# Fitting a minibinder to an acidic site on a DUF1380 protein

The site on this DUF1380 domain-containing protein from Enterobacterales mixes aspartates with methionine and aromatic side chains. A binder has to cover the nonpolar groups without stripping water from the nearby carboxylates and leaving them unpaired. All structures and binding effects described here are computational predictions, with no laboratory measurement behind them.

Target sequence: MYGTVKEVIQYLSEINPEQPIGAIFWDSDDVKDALTMQRDEKISDELAVEALSLAIRKHDADNGICWDTFVNAVDVIRHEEANL

Starting minibinder, 81 residues: SSPEAQKARANRRLPRIFRFMRPILYSVRANGPTEELVGNFYRALRAAKELIEGNSLYQFSREADELEGEMERLLRAAGLL

In silico complex, binder last:
Amino acid sequence: MYGTVKEVIQYLSEINPEQPIGAIFWDSDDVKDALTMQRDEKISDELAVEALSLAIRKHDADNGICWDTFVNAVDVIRHEEANL
Amino acid sequence: SSPEAQKARANRRLPRIFRFMRPILYSVRANGPTEELVGNFYRALRAAKELIEGNSLYQFSREADELEGEMERLLRAAGLL
Repeated sequence: MYGTVKEVIQYLSEINPEQPIGAIFWDSDDVKDALTMQRDEKISDELAVEALSLAIRKHDADNGICWDTFVNAVDVIRHEEANL
Repeated sequence: SSPEAQKARANRRLPRIFRFMRPILYSVRANGPTEELVGNFYRALRAAKELIEGNSLYQFSREADELEGEMERLLRAAGLL
């Protein structure tokens, strides 16, 4: 699930309130932390949000979300921008 | 963003930063320090300390100090401090 807080609240409101769920929340600060700590690099808010969106959309059961996933998403975005 | 919202975000981020730091310590203990491992560790420690101080989250100070102390001990054993 990727969206604004308002969109996430709306999604949750449509679920049976007695249904057990597990949820882990990531935001753009987590993307920025990953780049800072693994690459010693500061990135814009806009790039961080774009990378978060890409990482959430592309994840699968074998390759969950972690800081490496965010770093890879930034690399993909930069590669696509370089091919414009 | 409000100070309360910033503090809530810092509360969520700090455990993730510490979980990033711990495997680095295990790698340094097993295989010795490298420039990359030590650099990643101290960048994370600096980020954690800034979040603790900037948001008055001093309940996390003990864990930050323990992780820092462990890395210093490993570096001294390797002759780097």

On binder helix 1, R9, R12, R13 and R16 face the target's acidic cluster of D27, D29, D30 and D33, while I17 and F20 lie against target M37 and W67. Binder helix 2 brings R43 and A44 alongside target M37. Each mutant is built on the best design so far, called the template, and compared with it. All replacements are in the binder.

## 1. R9K/R16M

Under R9K/R16M, the predicted affinity moves downward. In the template, binder R9 forms a salt bridge with target D29, and binder R16 pairs with target D30, rests on W26 and hydrogen-bonds to the F25 backbone. Lysine keeps the charge at 9, whereas methionine removes both charge and donor groups at 16. The mutant cannot be placed reliably on the target, and the effects of its replacements cannot be separated.

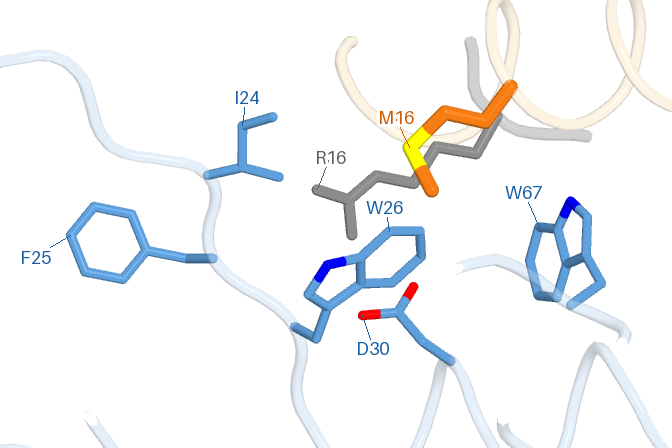
R16M near target F25, W26, D30 and W67, with the old side chain in gray, the new one in orange and target residues in blue. Here and below, any dashes link polar atoms that lie close in one sampled model; the text counts only contacts that most of the models share.

## 2. R43K

With R43K in place, the binder is predicted to underperform the template. Binder R43 hydrogen-bonds to the backbone of target T36 and M37 and leans on D40. No dependable pose emerges for the lysine mutant. Since the charge is conserved, the shape or hydrogen-bonding geometry of the side chain may matter more here.

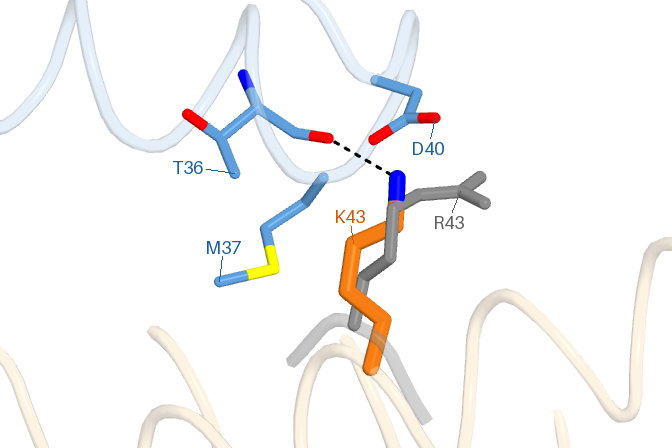
R43K beside target T36, M37 and D40.

## 3. I17N

Bearing I17N, the binder is expected to bind the target less strongly. Binder I17 sits against target M37 and W67. Asparagine is of similar size but polar, and burying its amide on that surface would probably cost hydration with little return. The new contacts remain uncertain.

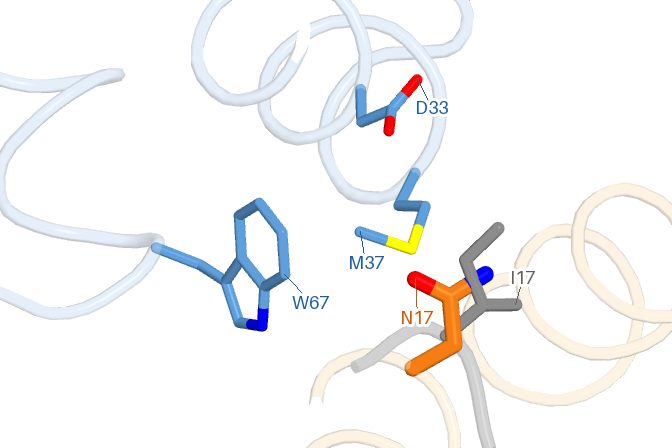
I17N with target D33, M37 and W67.

## 4. R13N/F20V

After R13N/F20V, the computed affinity is lower. Binder R13 forms salt bridges with target D29 and D33, and binder F20 covers target M37, Q38 and W67. The mutant, whose binding mode is unresolved, gives up both a long cation and a broad ring. Either loss could be responsible.

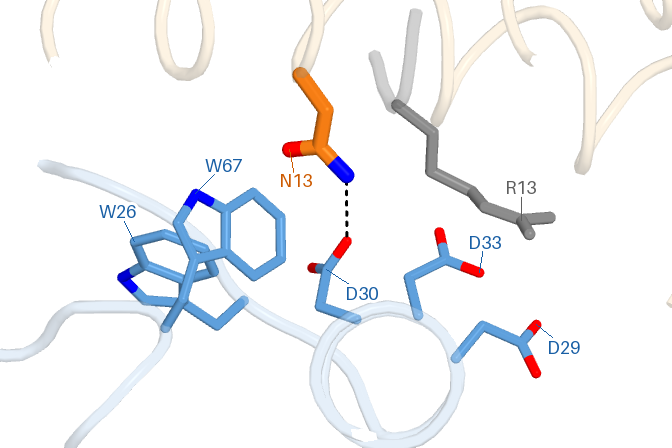
R13N among target W26, D29, D30, D33 and W67.

## 5. N40I

N40I modifies helix 2, and the predicted affinity falls. Binder N40 only grazes target M37 and Q38. Isoleucine could in principle suit a neighboring methionine, but the mutant settles into no trustworthy pose. The slight original contacts do not explain the decline.

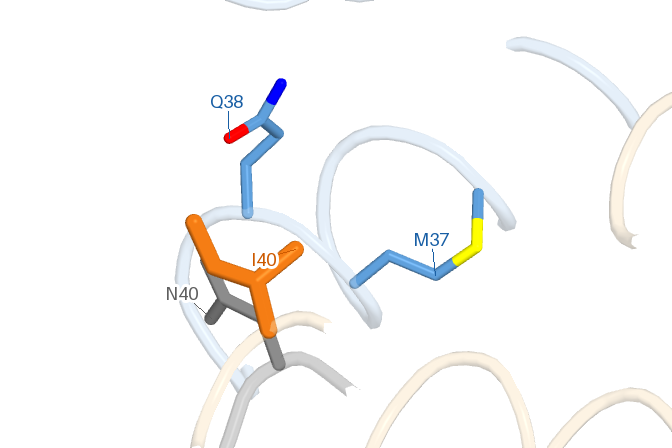
N40I next to target M37 and Q38.

## 6. F20S/N40S

Under F20S/N40S, the modelled affinity moves downward. Serine is too small to reproduce the packing of binder F20 over target M37, Q38 and W67, while binder N40 has little contact to lose. The missing ring is the likelier cause, although the placement is uncertain and neither replacement is tested alone.

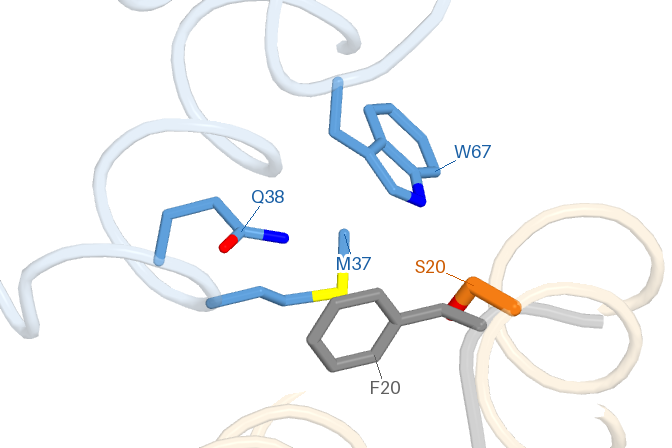
F20S facing target M37, Q38 and W67.

## 7. I17V/R43V

With I17V/R43V in place, the binder underperforms the template in the prediction. Valine at 17 stays nonpolar but has less reach toward target M37 and W67. At 43, its side chain cannot donate hydrogen bonds to the backbone of target T36 and M37. Both changes may contribute, and there is no reliable complex to inspect.

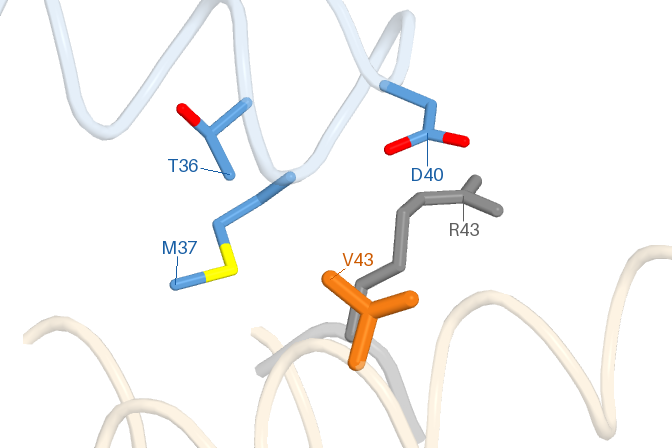
R43V beside target T36, M37 and D40.

## 8. R13E

Bearing R13E, the binder is predicted to bind less strongly. A carboxylate replaces the cation that pairs with target D29 and D33. Repulsion from the acidic cluster is a reasonable inference, though the mutant's orientation is unclear. The starting design is still the template.

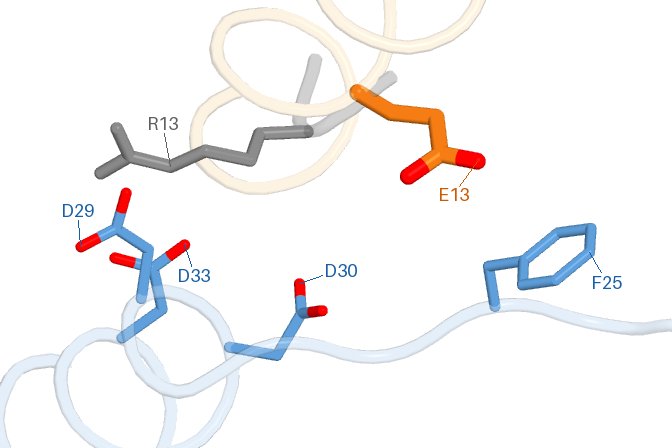
R13E near target D29, D30 and D33.

## 9. R16K

After R16K, the predicted affinity is much higher. Binder K16 keeps the hydrogen bond to the target F25 backbone and the salt bridge with D30, and its packing shifts from target W26 to D30 and W67. The compact ammonium group may fit this partly aromatic niche better than a wide guanidinium. The gain comes even though binder R12 loses its salt bridges to target D27 and D30. R16K is carried forward.

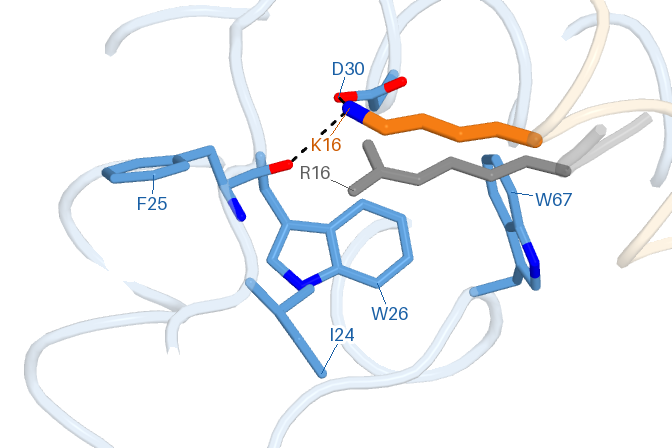
R16K among target F25, W26, D30 and W67.

## 10. R13H

R13H alters helix 1, and the computed affinity falls sharply. In the current template, binder R13 lies along target D29 and pairs with D33. Histidine is shorter and mostly neutral, so it probably cannot sustain that ion pair. The mutant has no well-defined position on the target.

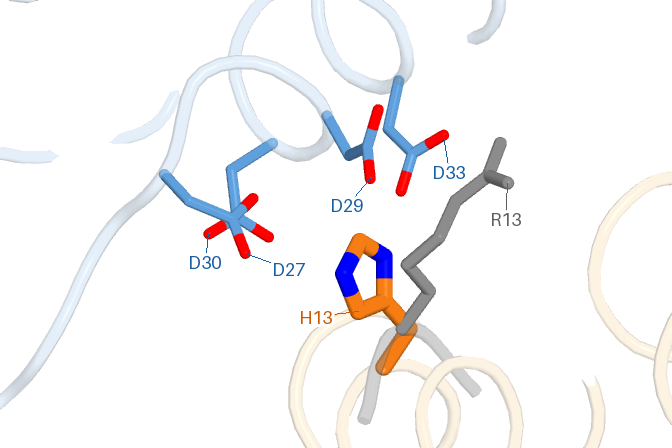
R13H with target D27, D29, D30 and D33.

## 11. K16I/F20L

Under K16I/F20L, the predicted affinity moves far downward. Isoleucine cannot supply the polar bonds that binder K16 makes to target F25 and D30. Leucine offers target M37, Q38 and W67 a smaller surface than the flat ring of binder F20. No convincing pose results, and the share of each replacement is unknown.

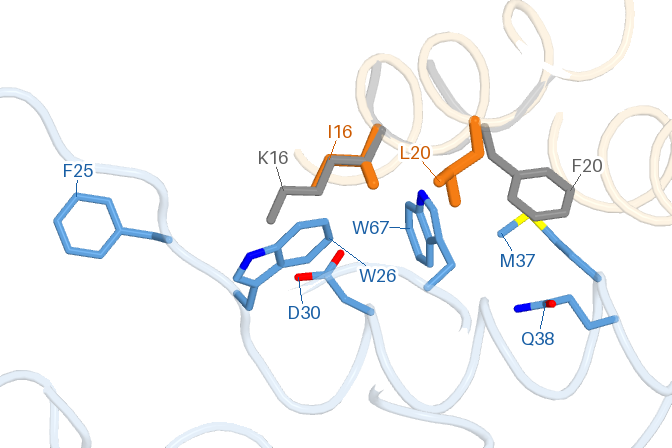
K16I/F20L laid onto the earlier design's pose, with target F25, W26, D30, M37, Q38 and W67.

## 12. N40D

With N40D in place, the binder is expected to underperform the template. Like the asparagine before it, the new aspartate only brushes target M37 and Q38, so the contacts do not account for the loss. Negative charge may be unwelcome near an acidic target, but that would not explain the decline with N40I.

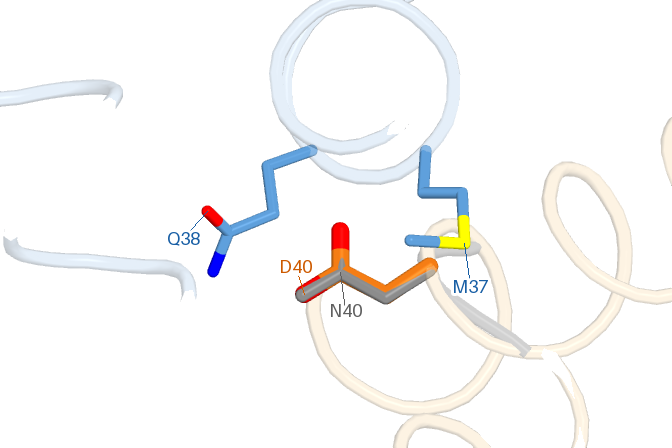
N40D next to target M37 and Q38.

## 13. R9S

Bearing R9S, the binder is predicted to bind more strongly. Binder position 9 exchanges its salt bridge with target D29 for a hydrogen bond to the same residue, and binder R12 regains its salt bridge with target D27. A small hydroxyl may satisfy the carboxylate while leaving the nearby arginines more room. R9S joins R16K in the template.

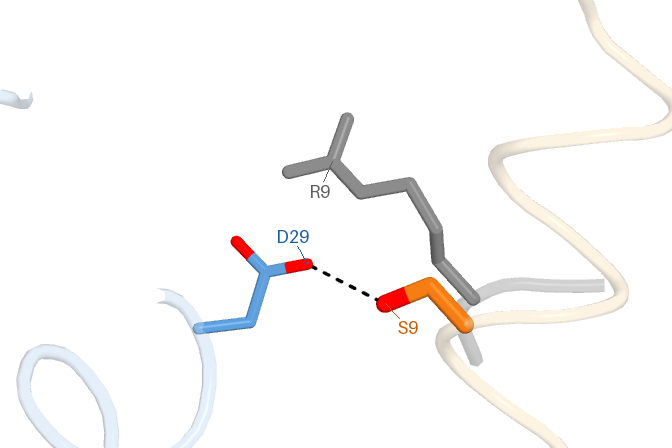
R9S beside target D29.

## 14. K16M

After K16M, the modelled affinity is much lower. Methionine nestles against target W26 and W67, but the hydrogen bond to the F25 backbone and the salt bridge from this position to D30 are gone. New ion pairs, from binder R12 to target D30 and from binder R13 to target D29, do not compensate. This single replacement suggests that position 16 needs a charged donor as well as packing.

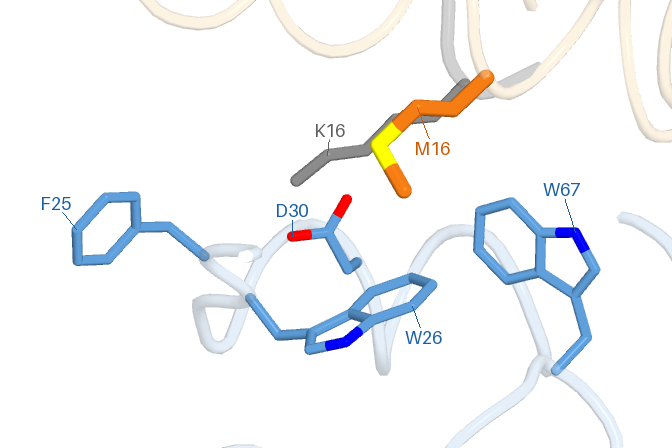
K16M among target F25, W26, D30 and W67.

## 15. R43Q

R43Q changes helix 2, and the predicted affinity holds roughly steady. In this template, binder R43 hydrogen-bonds to the target M37 backbone and rests against M37 and D40. Glutamine does the same, which suggests that the positive charge is dispensable. The template keeps R43.

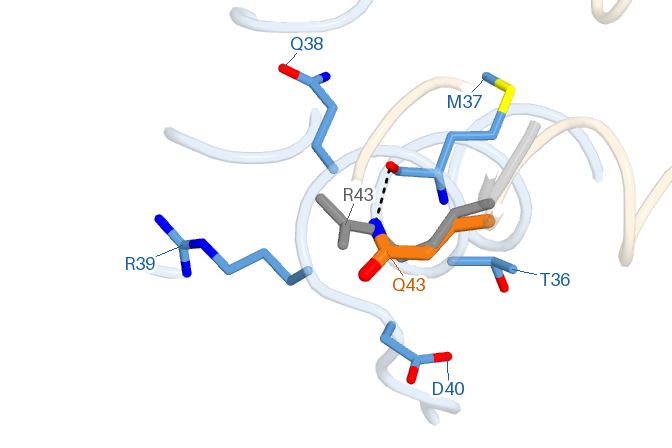
R43Q along target T36, M37, Q38, R39 and D40.

## 16. R43N/A47L

Under R43N/A47L, the computed affinity moves upward. Binder N43 preserves the hydrogen bond to the target M37 backbone and the contact with M37 and D40. One turn along helix 2, where A47 scarcely reaches target T36, leucine fits against target D33 and T36. The added packing is a plausible source of the gain, but no mutant isolates it. Both replacements enter the template.

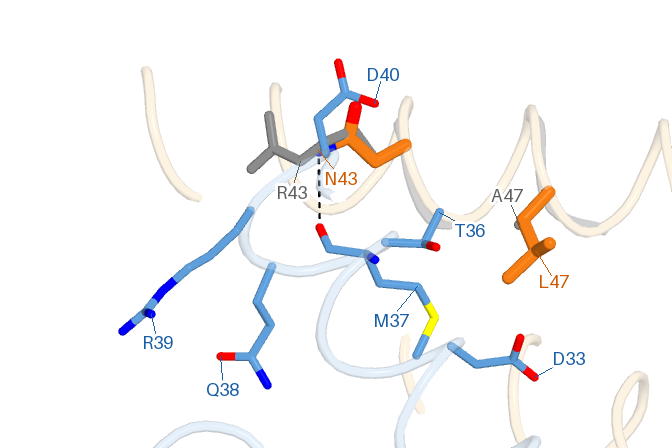
R43N/A47L with target D33, T36, M37 and D40.

## 17. I17R

With I17R in place, the binder is predicted to underperform the template by a wide margin. Binder I17 presses against target M37, and the arginine mutant yields no credible arrangement. Although aspartates lie nearby, this spot appears to need a nonpolar side chain, consistent with I17N.

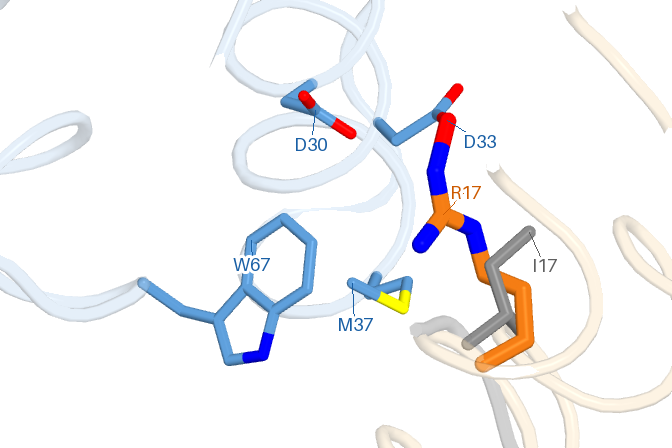
I17R near target D30, D33, M37 and W67.

## 18. N43F/L47R

Bearing N43F/L47R, the binder is expected to bind far less strongly. Binder F43 contacts target T36 and M37 but loses the backbone hydrogen bond, and binder R47 lies on target M37 instead of D33 and T36. Elsewhere, binder I17 gains contact with target W67, while binder K16, F20 and A44 lose their packing against target W67, Q38 and M37, respectively. The bulkier pair seems to disturb the seating of both helices, and neither replacement is kept.

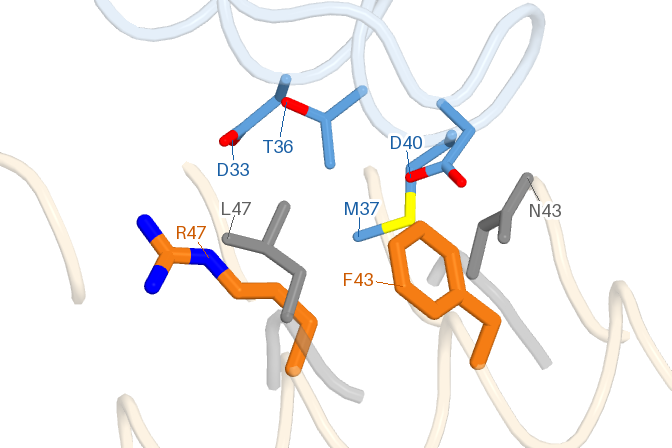
N43F/L47R with target D33, T36, M37 and D40.

## The best design and what the target favors

The best design carries R9S/R16K/R43N/A47L. It is predicted to bind far better than the start, with a confidently modelled interface.

Final sequence: SSPEAQKASANRRLPKIFRFMRPILYSVRANGPTEELVGNFYNALRLAKELIEGNSLYQFSREADELEGEMERLLRAAGLL

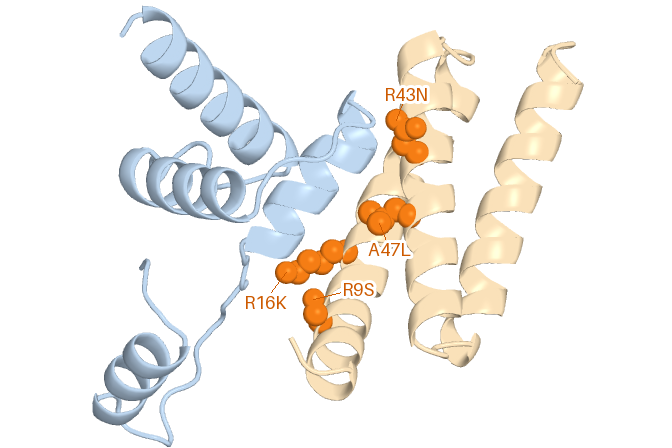
The whole final complex, with the target in pale blue, the binder in pale orange and the side chains that differ from the start as orange spheres.

At the acidic cluster, the predictions favor precisely placed cations. Lysine at binder position 16 gives the largest gain, joining target D30 and the F25 backbone while lying against W26 and W67. Position 13 is best left as arginine, paired with target D33. At position 9, a small serine donor to target D29 is preferred over arginine.

Around target M37, the predictions favor a nonpolar cover of binder I17 and aromatic F20. On helix 2, they favor a side chain at 43 that can hydrogen-bond to the target backbone, for which a neutral amide suffices, together with leucine at 47. Binder N40 is best retained, for reasons its contacts do not reveal. Binder R12 and R46 pair with target D27 and D40, and binder A44 touches target M37, but these positions are not varied.

The changes to avoid, by these predictions, are neutral or acidic residues at binder position 13, purely nonpolar ones at 16, polar or charged ones at 17, and lysine at 43. Smaller residues at 20 and the bulky F43/R47 pair are also disfavored, though that evidence comes only from combined replacements.